# Shaping a nanobody against EscA

The starting design is a 121-residue nanobody directed at EscA, a protein from Pseudomonadota. Every structure and binding effect described here is a computational prediction, not a measurement.

Target: MTEQDDLATLHGFFNQGGTLQALMNIAPDDLDHVYSYACQLFDAEDYAGAKRFYLLLTRLSHWQYEYWLSLGLCCQRLEEHEQAVSCFGQAGLLRLDDPQPAYLAGLSYRQIGQTALAAKAFSAALKWCAARPQHQAIKEEILRQLTPLTEETHP

Starting nanobody: QVQLVESGGRLVQTGGSLRLSCAASGDISDIFIMGWFRQAPGKEREFVAAIFLFNGSQYYADSVAGRFTISRDNAKNTVALQMNSLKPEDTAIYYCAALDLDDAEELDIYWGQGTQVTVSS

The predicted pose of the binder on its target:
Amino acid sequence: MTEQDDLATLHGFFNQGGTLQALMNIAPDDLDHVYSYACQLFDAEDYAGAKRFYLLLTRLSHWQYEYWLSLGLCCQRLEEHEQAVSCFGQAGLLRLDDPQPAYLAGLSYRQIGQTALAAKAFSAALKWCAARPQHQAIKEEILRQLTPLTEETHP
Amino acid sequence: QVQLVESGGRLVQTGGSLRLSCAASGDISDIFIMGWFRQAPGKEREFVAAIFLFNGSQYYADSVAGRFTISRDNAKNTVALQMNSLKPEDTAIYYCAALDLDDAEELDIYWGQGTQVTVSS
């Protein structure tokens, strides 16, 4: 057996947009149960335990917005902000007009001292809010975060 | 660092039965899925069966559904594949697989060395 044969087989399937869930016929209900369990661990503040199940979910079904968002939130609670912004980047690609991933990435960038990147992330989140009423609460929070960052860079 | 050891592959007649076994050892605490893939000469490796260790759910490729049964024995991280009503089309090298999160928190697929199953007409 060679690892090159294994890699070629799996790469062909994934290049067509397939997932491990689909390759192995894993039932969607079983992933829902794993997700529910991970959320119970998260609610109990077992973030390391929750993280392992959210990681599994993103690898089994990498097109699911909720899995990436939850993994990123878990990473934030663990103070793993570089991984958190990567997760929020993936979530944002799956819902392009959602302000939430960019807002959360901004919070993580701020926590690691990346002020310019935080401002960019908050500005992107603000753009996705537009004038939509369903985003009013997050829009107000984005503005609270963004305003001091832009004022600090102007005389 | 998961090691997988398969056993049970041999020559059998069409219509016969065969039981494959796979034992996982090493750093096995984070294995989430164990299963079987197979590769016939000149063909791509294909999924056969898996067991989801979270809840014991079993999954099968359409080509083997109803004929093959994957099970987990009392020994932790040991799985078996009961193959009934074997056909010449089932001739292949059968590989045990385990999906595990490693220390870098990445999902890794570990493979056994394979066991040959040959179904004669």

Numbering runs sequentially along each chain, without an antibody scheme. The nanobody sits on a mostly helical surface. Its CDR1 loop meets the target's Arg52, Phe53 and Leu56, CDR2 covers the region from Asn25 to Tyr37, and CDR3 reaches Lys51, Leu55 and Arg59. Framework residues rest against the target's Leu23 and Met24.

Each candidate is made from the current lead, initially this design, and compared with it. Swapped residues always belong to the binder, and the partners they touch belong to the target.

## Candidate 1

What follows from swapping serine 29 to glutamate, phenylalanine 52 to tryptophan and serine 57 to lysine? Ser29 in CDR1 has no lasting partner. In CDR2, Phe52 touches the target's Asp30 and Val34, and Ser57 hydrogen-bonds to that aspartate.

Result: The swaps are predicted to stabilize the complex, and this becomes the current lead. The binder repositions, Trp52 also reaches Leu56, Lys57 forms a salt bridge with the target's Asp30, and Glu29 grazes Arg52. A broader ring and a complementary charge may both help.

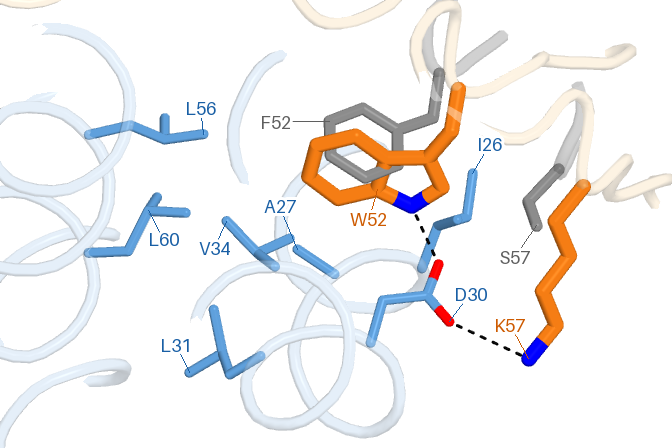
Phenylalanine 52 to tryptophan and serine 57 to lysine, with old side chains gray, new ones orange and target residues, including Asp30, Val34 and Leu56, blue. In every panel, a dashed line is a polar contact in that particular model; the discussion ignores those that don't recur across predictions.

## Candidate 2

How does the design fare with alanine 50 to leucine and glutamate 106 to glutamine? Ala50 in CDR2 just brushes Leu23, while Glu106 in CDR3 forms a salt bridge with Arg59.

Result: Predicted to stabilize the complex, this pair enters the current lead. Leu50 rests against Asn25, and Gln106 only skims Gln16 and Arg59. The binder's Ile33 gains Ile26, and its Phe37 regains Met24. Closer packing may outweigh the lost salt bridge.

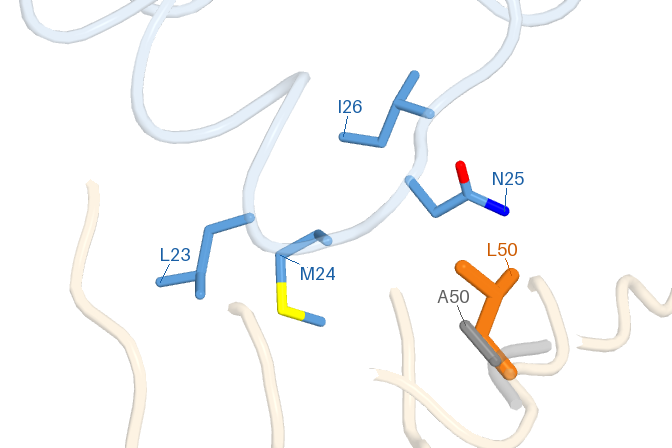
Alanine 50 to leucine near the target's Leu23, Met24, Asn25 and Ile26.

## Candidate 3

What happens in CDR1 with aspartate 30 to tryptophan and phenylalanine 32 to methionine? The binder's Asp30 holds Arg52 by a salt bridge and a backbone hydrogen bond. Phe32 lies against Arg52, Phe53 and Leu56.

Result: The pair is predicted to destabilize the complex greatly, leaving no reliable binding position. Losing the charge, the flat ring or both could be responsible.

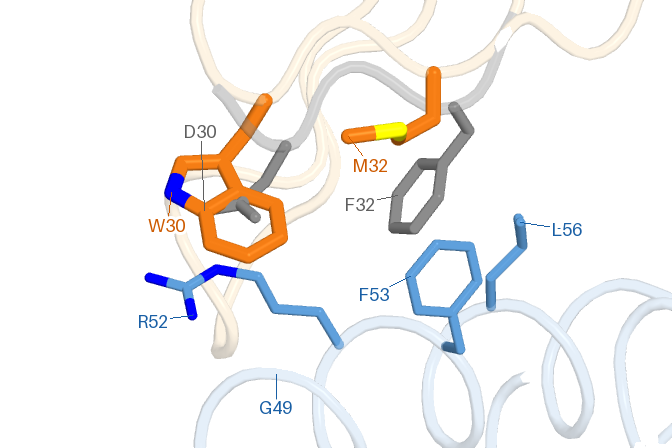
Aspartate 30 to tryptophan and phenylalanine 32 to methionine beside the target's Arg52, Phe53 and Leu56.

## Candidate 4

What comes of phenylalanine 54 to leucine and leucine 107 to isoleucine? Phe54 in CDR2 nestles among His33, Val34, Tyr37 and Phe53. Leu107 in CDR3 touches Leu20, Leu56, Arg59 and Leu60.

Result: A large destabilization is predicted, and the binder's placement becomes uncertain. Both side chains remain hydrophobic, which suggests that shape matters at one or both sites.

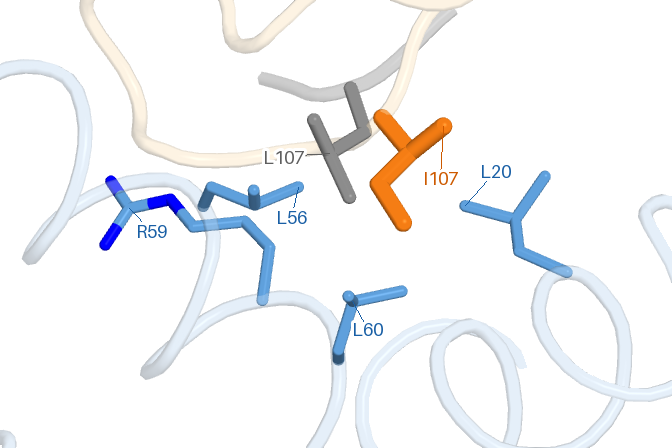
Leucine 107 to isoleucine, overlaid on the earlier pose, among the target's Leu20, Leu56, Arg59 and Leu60.

## Candidate 5

What do phenylalanine 32 to leucine, tryptophan 52 to phenylalanine and lysine 57 to serine do? Phe32 touches Arg52, Phe53 and Leu56. Trp52 contacts Ile26, Val34 and Leu56 and hydrogen-bonds to the target's Asp30, also the salt-bridge partner of Lys57.

Result: Together they are predicted to destabilize the complex strongly. Leu32 loses Arg52, Phe52 keeps only Val34 and Leu56, and Ser57 merely brushes His33. The lost grip on the target's Asp30 probably contributes.

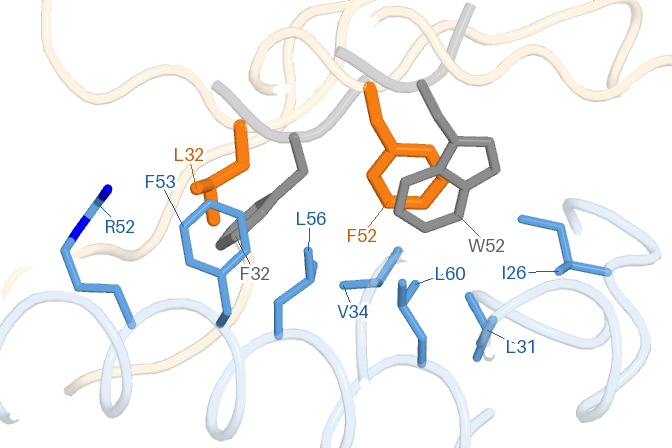
Tryptophan 52 to phenylalanine and phenylalanine 32 to leucine near the target's Val34, Phe53 and Leu56.

## Candidate 6

How do aspartate 30 to asparagine, phenylalanine 54 to alanine and aspartate 108 to glutamate play out? The binder's Asp30 pairs with Arg52, Phe54 sits by His33, Val34, Tyr37 and Phe53, and Asp108 in CDR3 has no regular partner.

Result: This candidate is predicted to destabilize the complex severely and yields no trustworthy arrangement. The missing charge and ring are likelier causes than the lengthened acid.

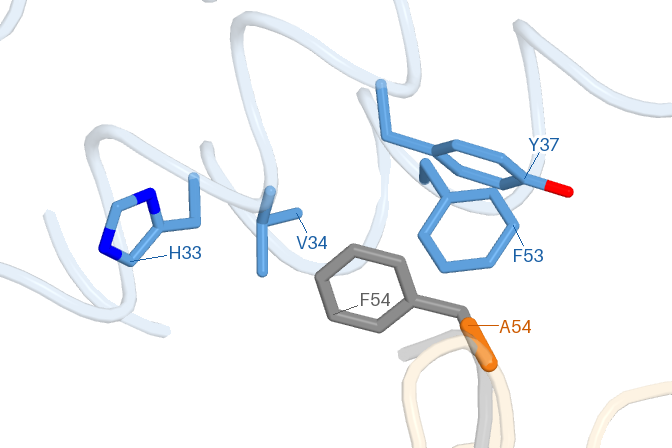
Phenylalanine 54 to alanine, overlaid on the earlier pose, by the target's His33, Val34, Tyr37 and Phe53.

## Candidate 7

What if CDR3 takes leucine 101 to threonine, glutamate 105 to aspartate and leucine 107 to glutamate? Leu101 touches Arg52 and Leu55, and Leu107 a leucine-rich patch. Glu105 forms a salt bridge with Lys51, rests on Leu55 and makes hydrogen bonds to Gln83 and, through backbone, Arg59.

Result: The complex is predicted to be greatly destabilized, with no dependable docking. Burying a charge among leucines would be costly, and the shorter acid may miss its partners.

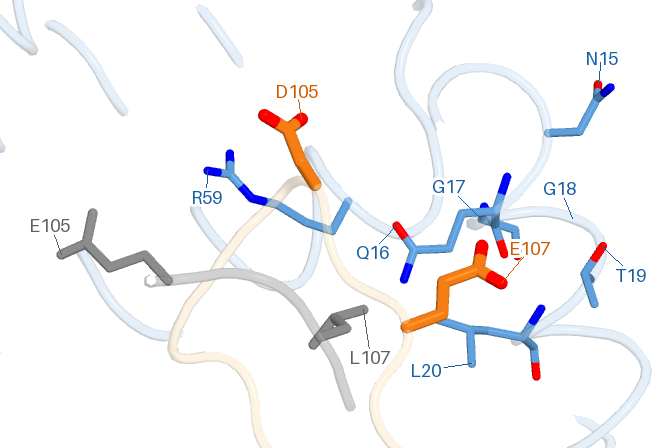
Leucine 107 to glutamate and glutamate 105 to aspartate, overlaid on the earlier pose, near the target's Gln16, Leu20 and Arg59.

## Candidate 8

Where do aspartate 30 to asparagine, asparagine 55 to tyrosine and leucine 107 to tyrosine take the design? The binder's Asp30 pairs with Arg52, Asn55 in CDR2 grazes His33, and Leu107 meets Leu20, Leu56, Arg59 and Leu60.

Result: These swaps are predicted to destabilize the complex sharply, and its geometry is unresolved. Tyr107 may be too bulky, though either accompanying swap could contribute.

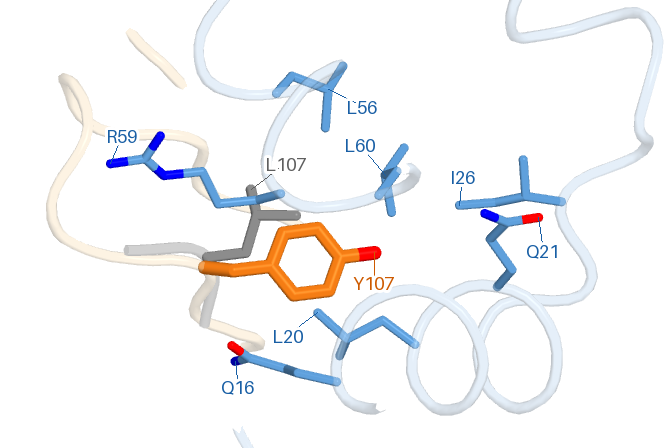
Leucine 107 to tyrosine, overlaid on the earlier pose, among the target's Leu20, Leu56, Arg59 and Leu60.

## Candidate 9

What is the effect of phenylalanine 32 to leucine with phenylalanine 54 to alanine? Both rings touch Phe53, the first alongside Arg52 and Leu56, the second alongside His33, Val34 and Tyr37.

Result: The prediction is a major destabilization, without a credible bound position. Smaller side chains probably leave the surface around the target's Phe53 poorly covered.

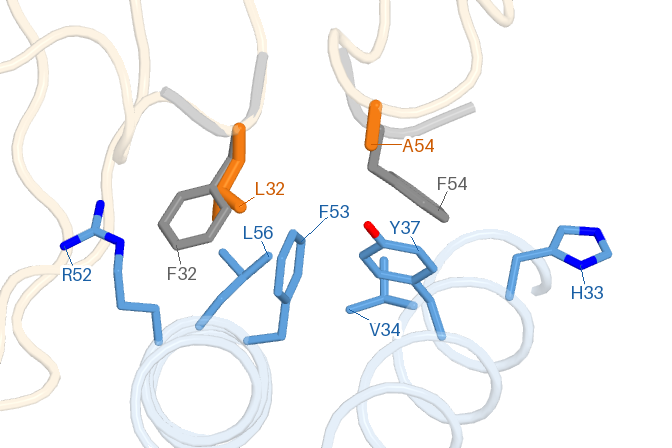
Phenylalanine 32 to leucine and phenylalanine 54 to alanine, overlaid on the earlier pose, around the target's Tyr37, Phe53 and Leu56.

## Candidate 10

How does the interface respond to isoleucine 33 to tryptophan and phenylalanine 54 to tyrosine? Ile33 in CDR1 touches Met24 and Ile26, while Phe54 meets His33, Val34, Tyr37 and Phe53.

Result: This pair is predicted to destabilize the complex greatly. Trp33 loses Ile26, Tyr54 loses His33, and the binder moves, breaking the hydrogen bond from Trp52 to the target's Asp30. Extra bulk may disturb a close fit.

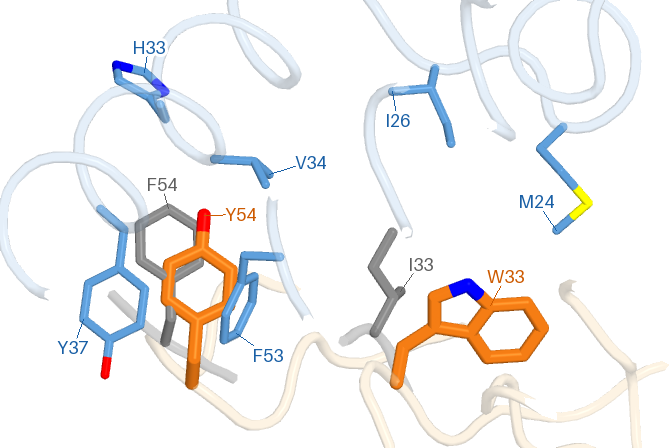
Isoleucine 33 to tryptophan and phenylalanine 54 to tyrosine near the target's Met24, Ile26, His33 and Tyr37.

## Candidate 11

What about phenylalanine 32 to isoleucine and phenylalanine 54 to serine? The old rings flank Phe53, reaching Leu56 and Tyr37 respectively.

Result: Strong destabilization is predicted, and the binder cannot be placed with certainty. Neither a branched chain nor a small polar one is likely to reproduce a ring's broad contact.

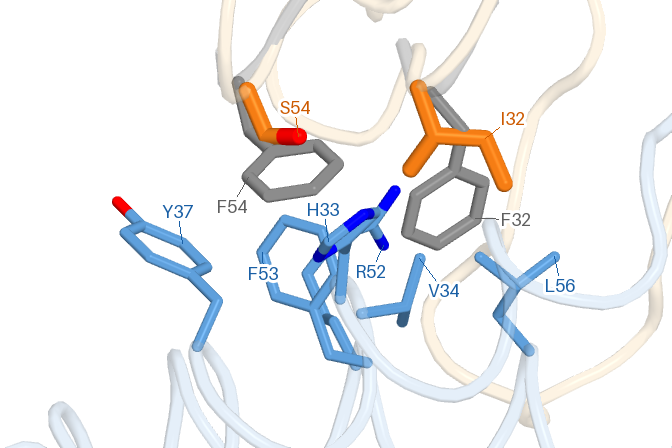
Phenylalanine 32 to isoleucine and phenylalanine 54 to serine, overlaid on the earlier pose, around the target's Tyr37, Phe53 and Leu56.

## Candidate 12

What follows from phenylalanine 54 to alanine, lysine 57 to serine and aspartate 100 to alanine? Phe54 touches His33, Val34, Tyr37 and Phe53. Lys57 forms a salt bridge with the target's Asp30, as Asp100 in CDR3 does with Arg52.

Result: The combination is predicted to destabilize the complex. Ala54 retains only Phe53, Ser57 and Ala100 have no persistent partners, and Trp52 loses its hydrogen bond. Thinner CDR2 contact is a plausible cause.

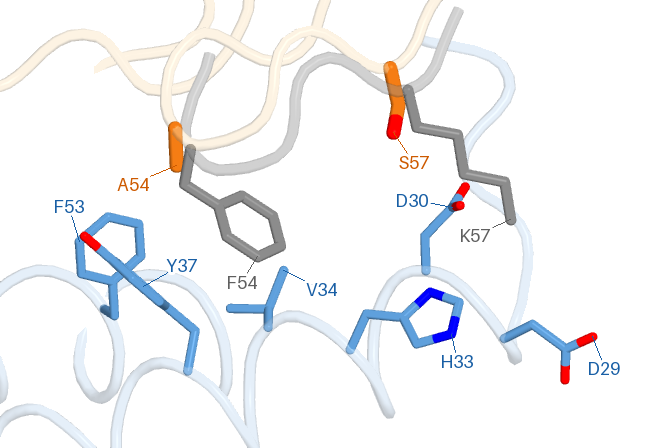
Phenylalanine 54 to alanine and lysine 57 to serine near the target's Asp30, Val34, Tyr37 and Phe53.

## Candidate 13

How does CDR3 fare with glutamate 105 to leucine and isoleucine 109 to tyrosine? Glu105 engages Lys51, Leu55, Arg59 and Gln83, and Ile109 lies against Leu20, Leu23 and Met24.

Result: The swaps are predicted to destabilize the complex heavily. The binder settles differently, with Leu105 keeping only Leu55 and Tyr109 meeting Thr19 instead of its predecessor's partners. Lost polar bonds and displaced hydrophobic packing may both matter.

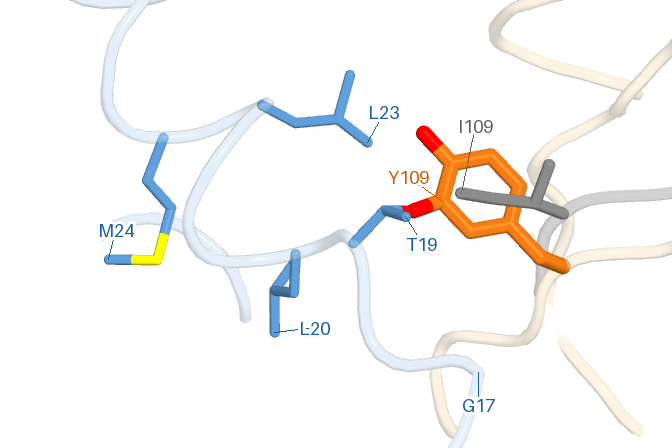
Isoleucine 109 to tyrosine beside the target's Thr19, Leu20, Leu23 and Met24.

## Candidate 14

What comes of isoleucine 28 to threonine, leucine 50 to alanine and phenylalanine 54 to alanine? Ile28 in CDR1 has no lasting partner, Leu50 touches Asn25, and Phe54 meets His33, Val34, Tyr37 and Phe53.

Result: This set is predicted to destabilize the complex greatly. None of the new residues holds a contact, and the repositioned binder's Phe32 leaves the target's Phe53. Trimming CDR2 probably removes support for the original fit.

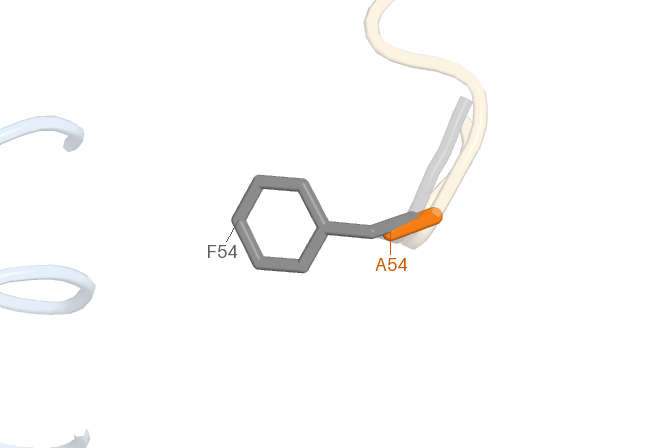
Phenylalanine 54 to alanine, with the old binder overlaid on the new pose and no target residue close enough to draw.

## Candidate 15

What do aspartate 30 to tyrosine, phenylalanine 32 to threonine and tryptophan 52 to phenylalanine bring? The binder's Asp30 and Phe32 share Arg52, with Phe32 also touching Phe53 and Leu56. Trp52 spans the target's Ile26, Asp30, Val34 and Leu56.

Result: Severe destabilization is predicted, with no convincing bound arrangement. The swaps remove a charge, a ring and a hydrogen-bond donor, any of which could matter.

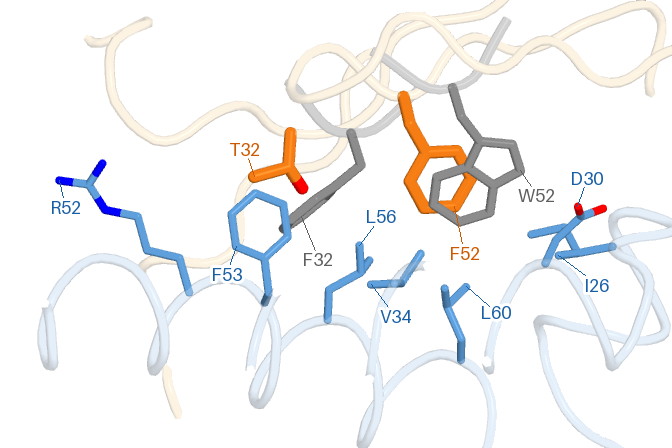
Tryptophan 52 to phenylalanine and phenylalanine 32 to threonine near the target's Asp30, Val34, Phe53 and Leu56.

## Candidate 16

What happens with isoleucine 33 to valine and glutamate 105 to valine? Ile33 touches Met24 and Ile26, while Glu105 engages Lys51, Leu55, Arg59 and Gln83.

Result: The pair is predicted to destabilize the complex. Val33 loses Ile26. Val105 keeps Leu55 and the backbone bond to Arg59 but loses Lys51 and Gln83. Shorter reach and the missing carboxylate could explain the decline.

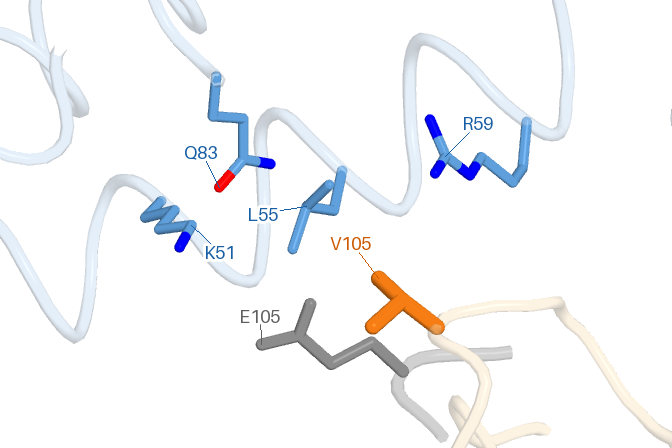
Glutamate 105 to valine beside the target's Lys51, Leu55, Arg59 and Gln83.

## Candidate 17

How do phenylalanine 32 to arginine and glutamate 105 to leucine play out? Phe32 lies against Arg52, Phe53 and Leu56, and Glu105 pairs with Lys51 while touching Leu55, Arg59 and Gln83.

Result: They are predicted to destabilize the complex strongly, leaving its structure uncertain. Arg32 may be repelled by the target's Arg52, and leucine cannot form a salt bridge.

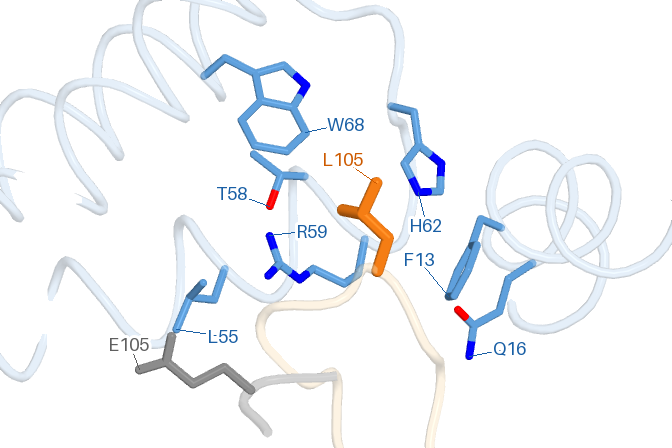
Glutamate 105 to leucine, overlaid on the earlier pose, near the target's Gln16, Leu55 and Arg59.

## Candidate 18

What is the effect of leucine 50 to methionine and aspartate 100 to alanine? Leu50 rests against Asn25, and Asp100 forms a salt bridge with Arg52.

Result: This pair is predicted to stabilize the complex and becomes the current lead. Met50 reaches Ile26, while Ala100 has no lasting partner. Flexible methionine may find a better hydrophobic fit, though neither swap is tested alone. The salt bridge appears dispensable, which points to CDR2 as the source of candidate 12's decline.

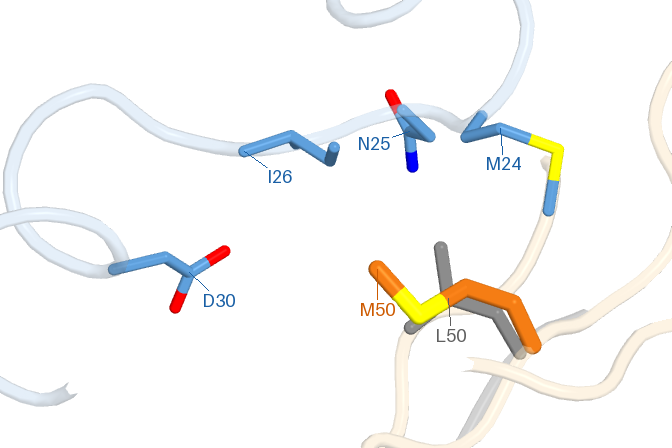
Leucine 50 to methionine near the target's Met24, Asn25, Ile26 and Asp30.

## The final design

Candidate 18 is the best overall, predicted to form a far more stable complex than the starting design, with a confidently modelled interface. It carries forward Glu29, Met50, Trp52, Lys57, Ala100 and Gln106.

Final nanobody: QVQLVESGGRLVQTGGSLRLSCAASGDIEDIFIMGWFRQAPGKEREFVAMIWLFNGKQYYADSVAGRFTISRDNAKNTVALQMNSLKPEDTAIYYCAALALDDAEQLDIYWGQGTQVTVSS

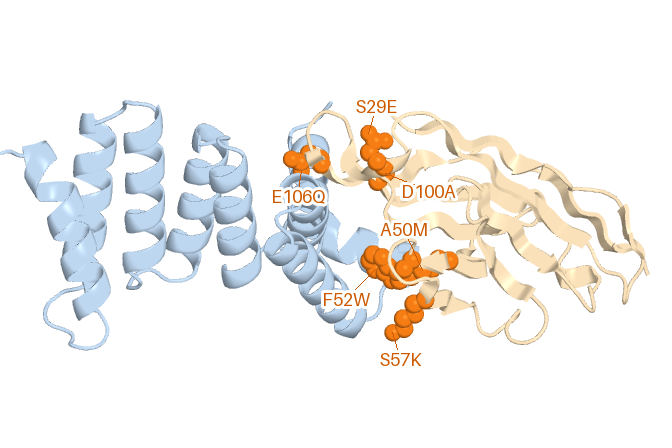
The final complex, with the target pale blue, the binder pale orange and side chains that differ from the start as orange spheres.

## What EscA wants from a binder

Because swaps come in groups, preferences at single positions are inferences. The predictions favor phenylalanines at binder positions 32 and 54, flanking the target's Phe53, and tryptophan at 52, spanning Ile26, Val34 and Leu56. They also favor fitted aliphatic side chains: Ile33 and Met50 by the target's Ile26, Leu101 by Leu55, Leu107 among Leu20, Leu56 and Leu60, and Ile109 by Leu23 and Met24.

The favored charges are Lys57, facing the target's Asp29 and Asp30, and Glu105, reaching Lys51 and Gln83. Salt bridges from binder positions 100 and 106 appear expendable. Keeping the binder's Asp30 is prudent, since every candidate replacing it is predicted to fare much worse, although its contact with Arg52 is not evident in the final model.

The predictions argue against replacing the rings at 32 and 54, shrinking 50 or 52, putting bulky aromatics at 33, 107 or 109, adding charge at 32 or 107, and shortening or neutralizing Glu105.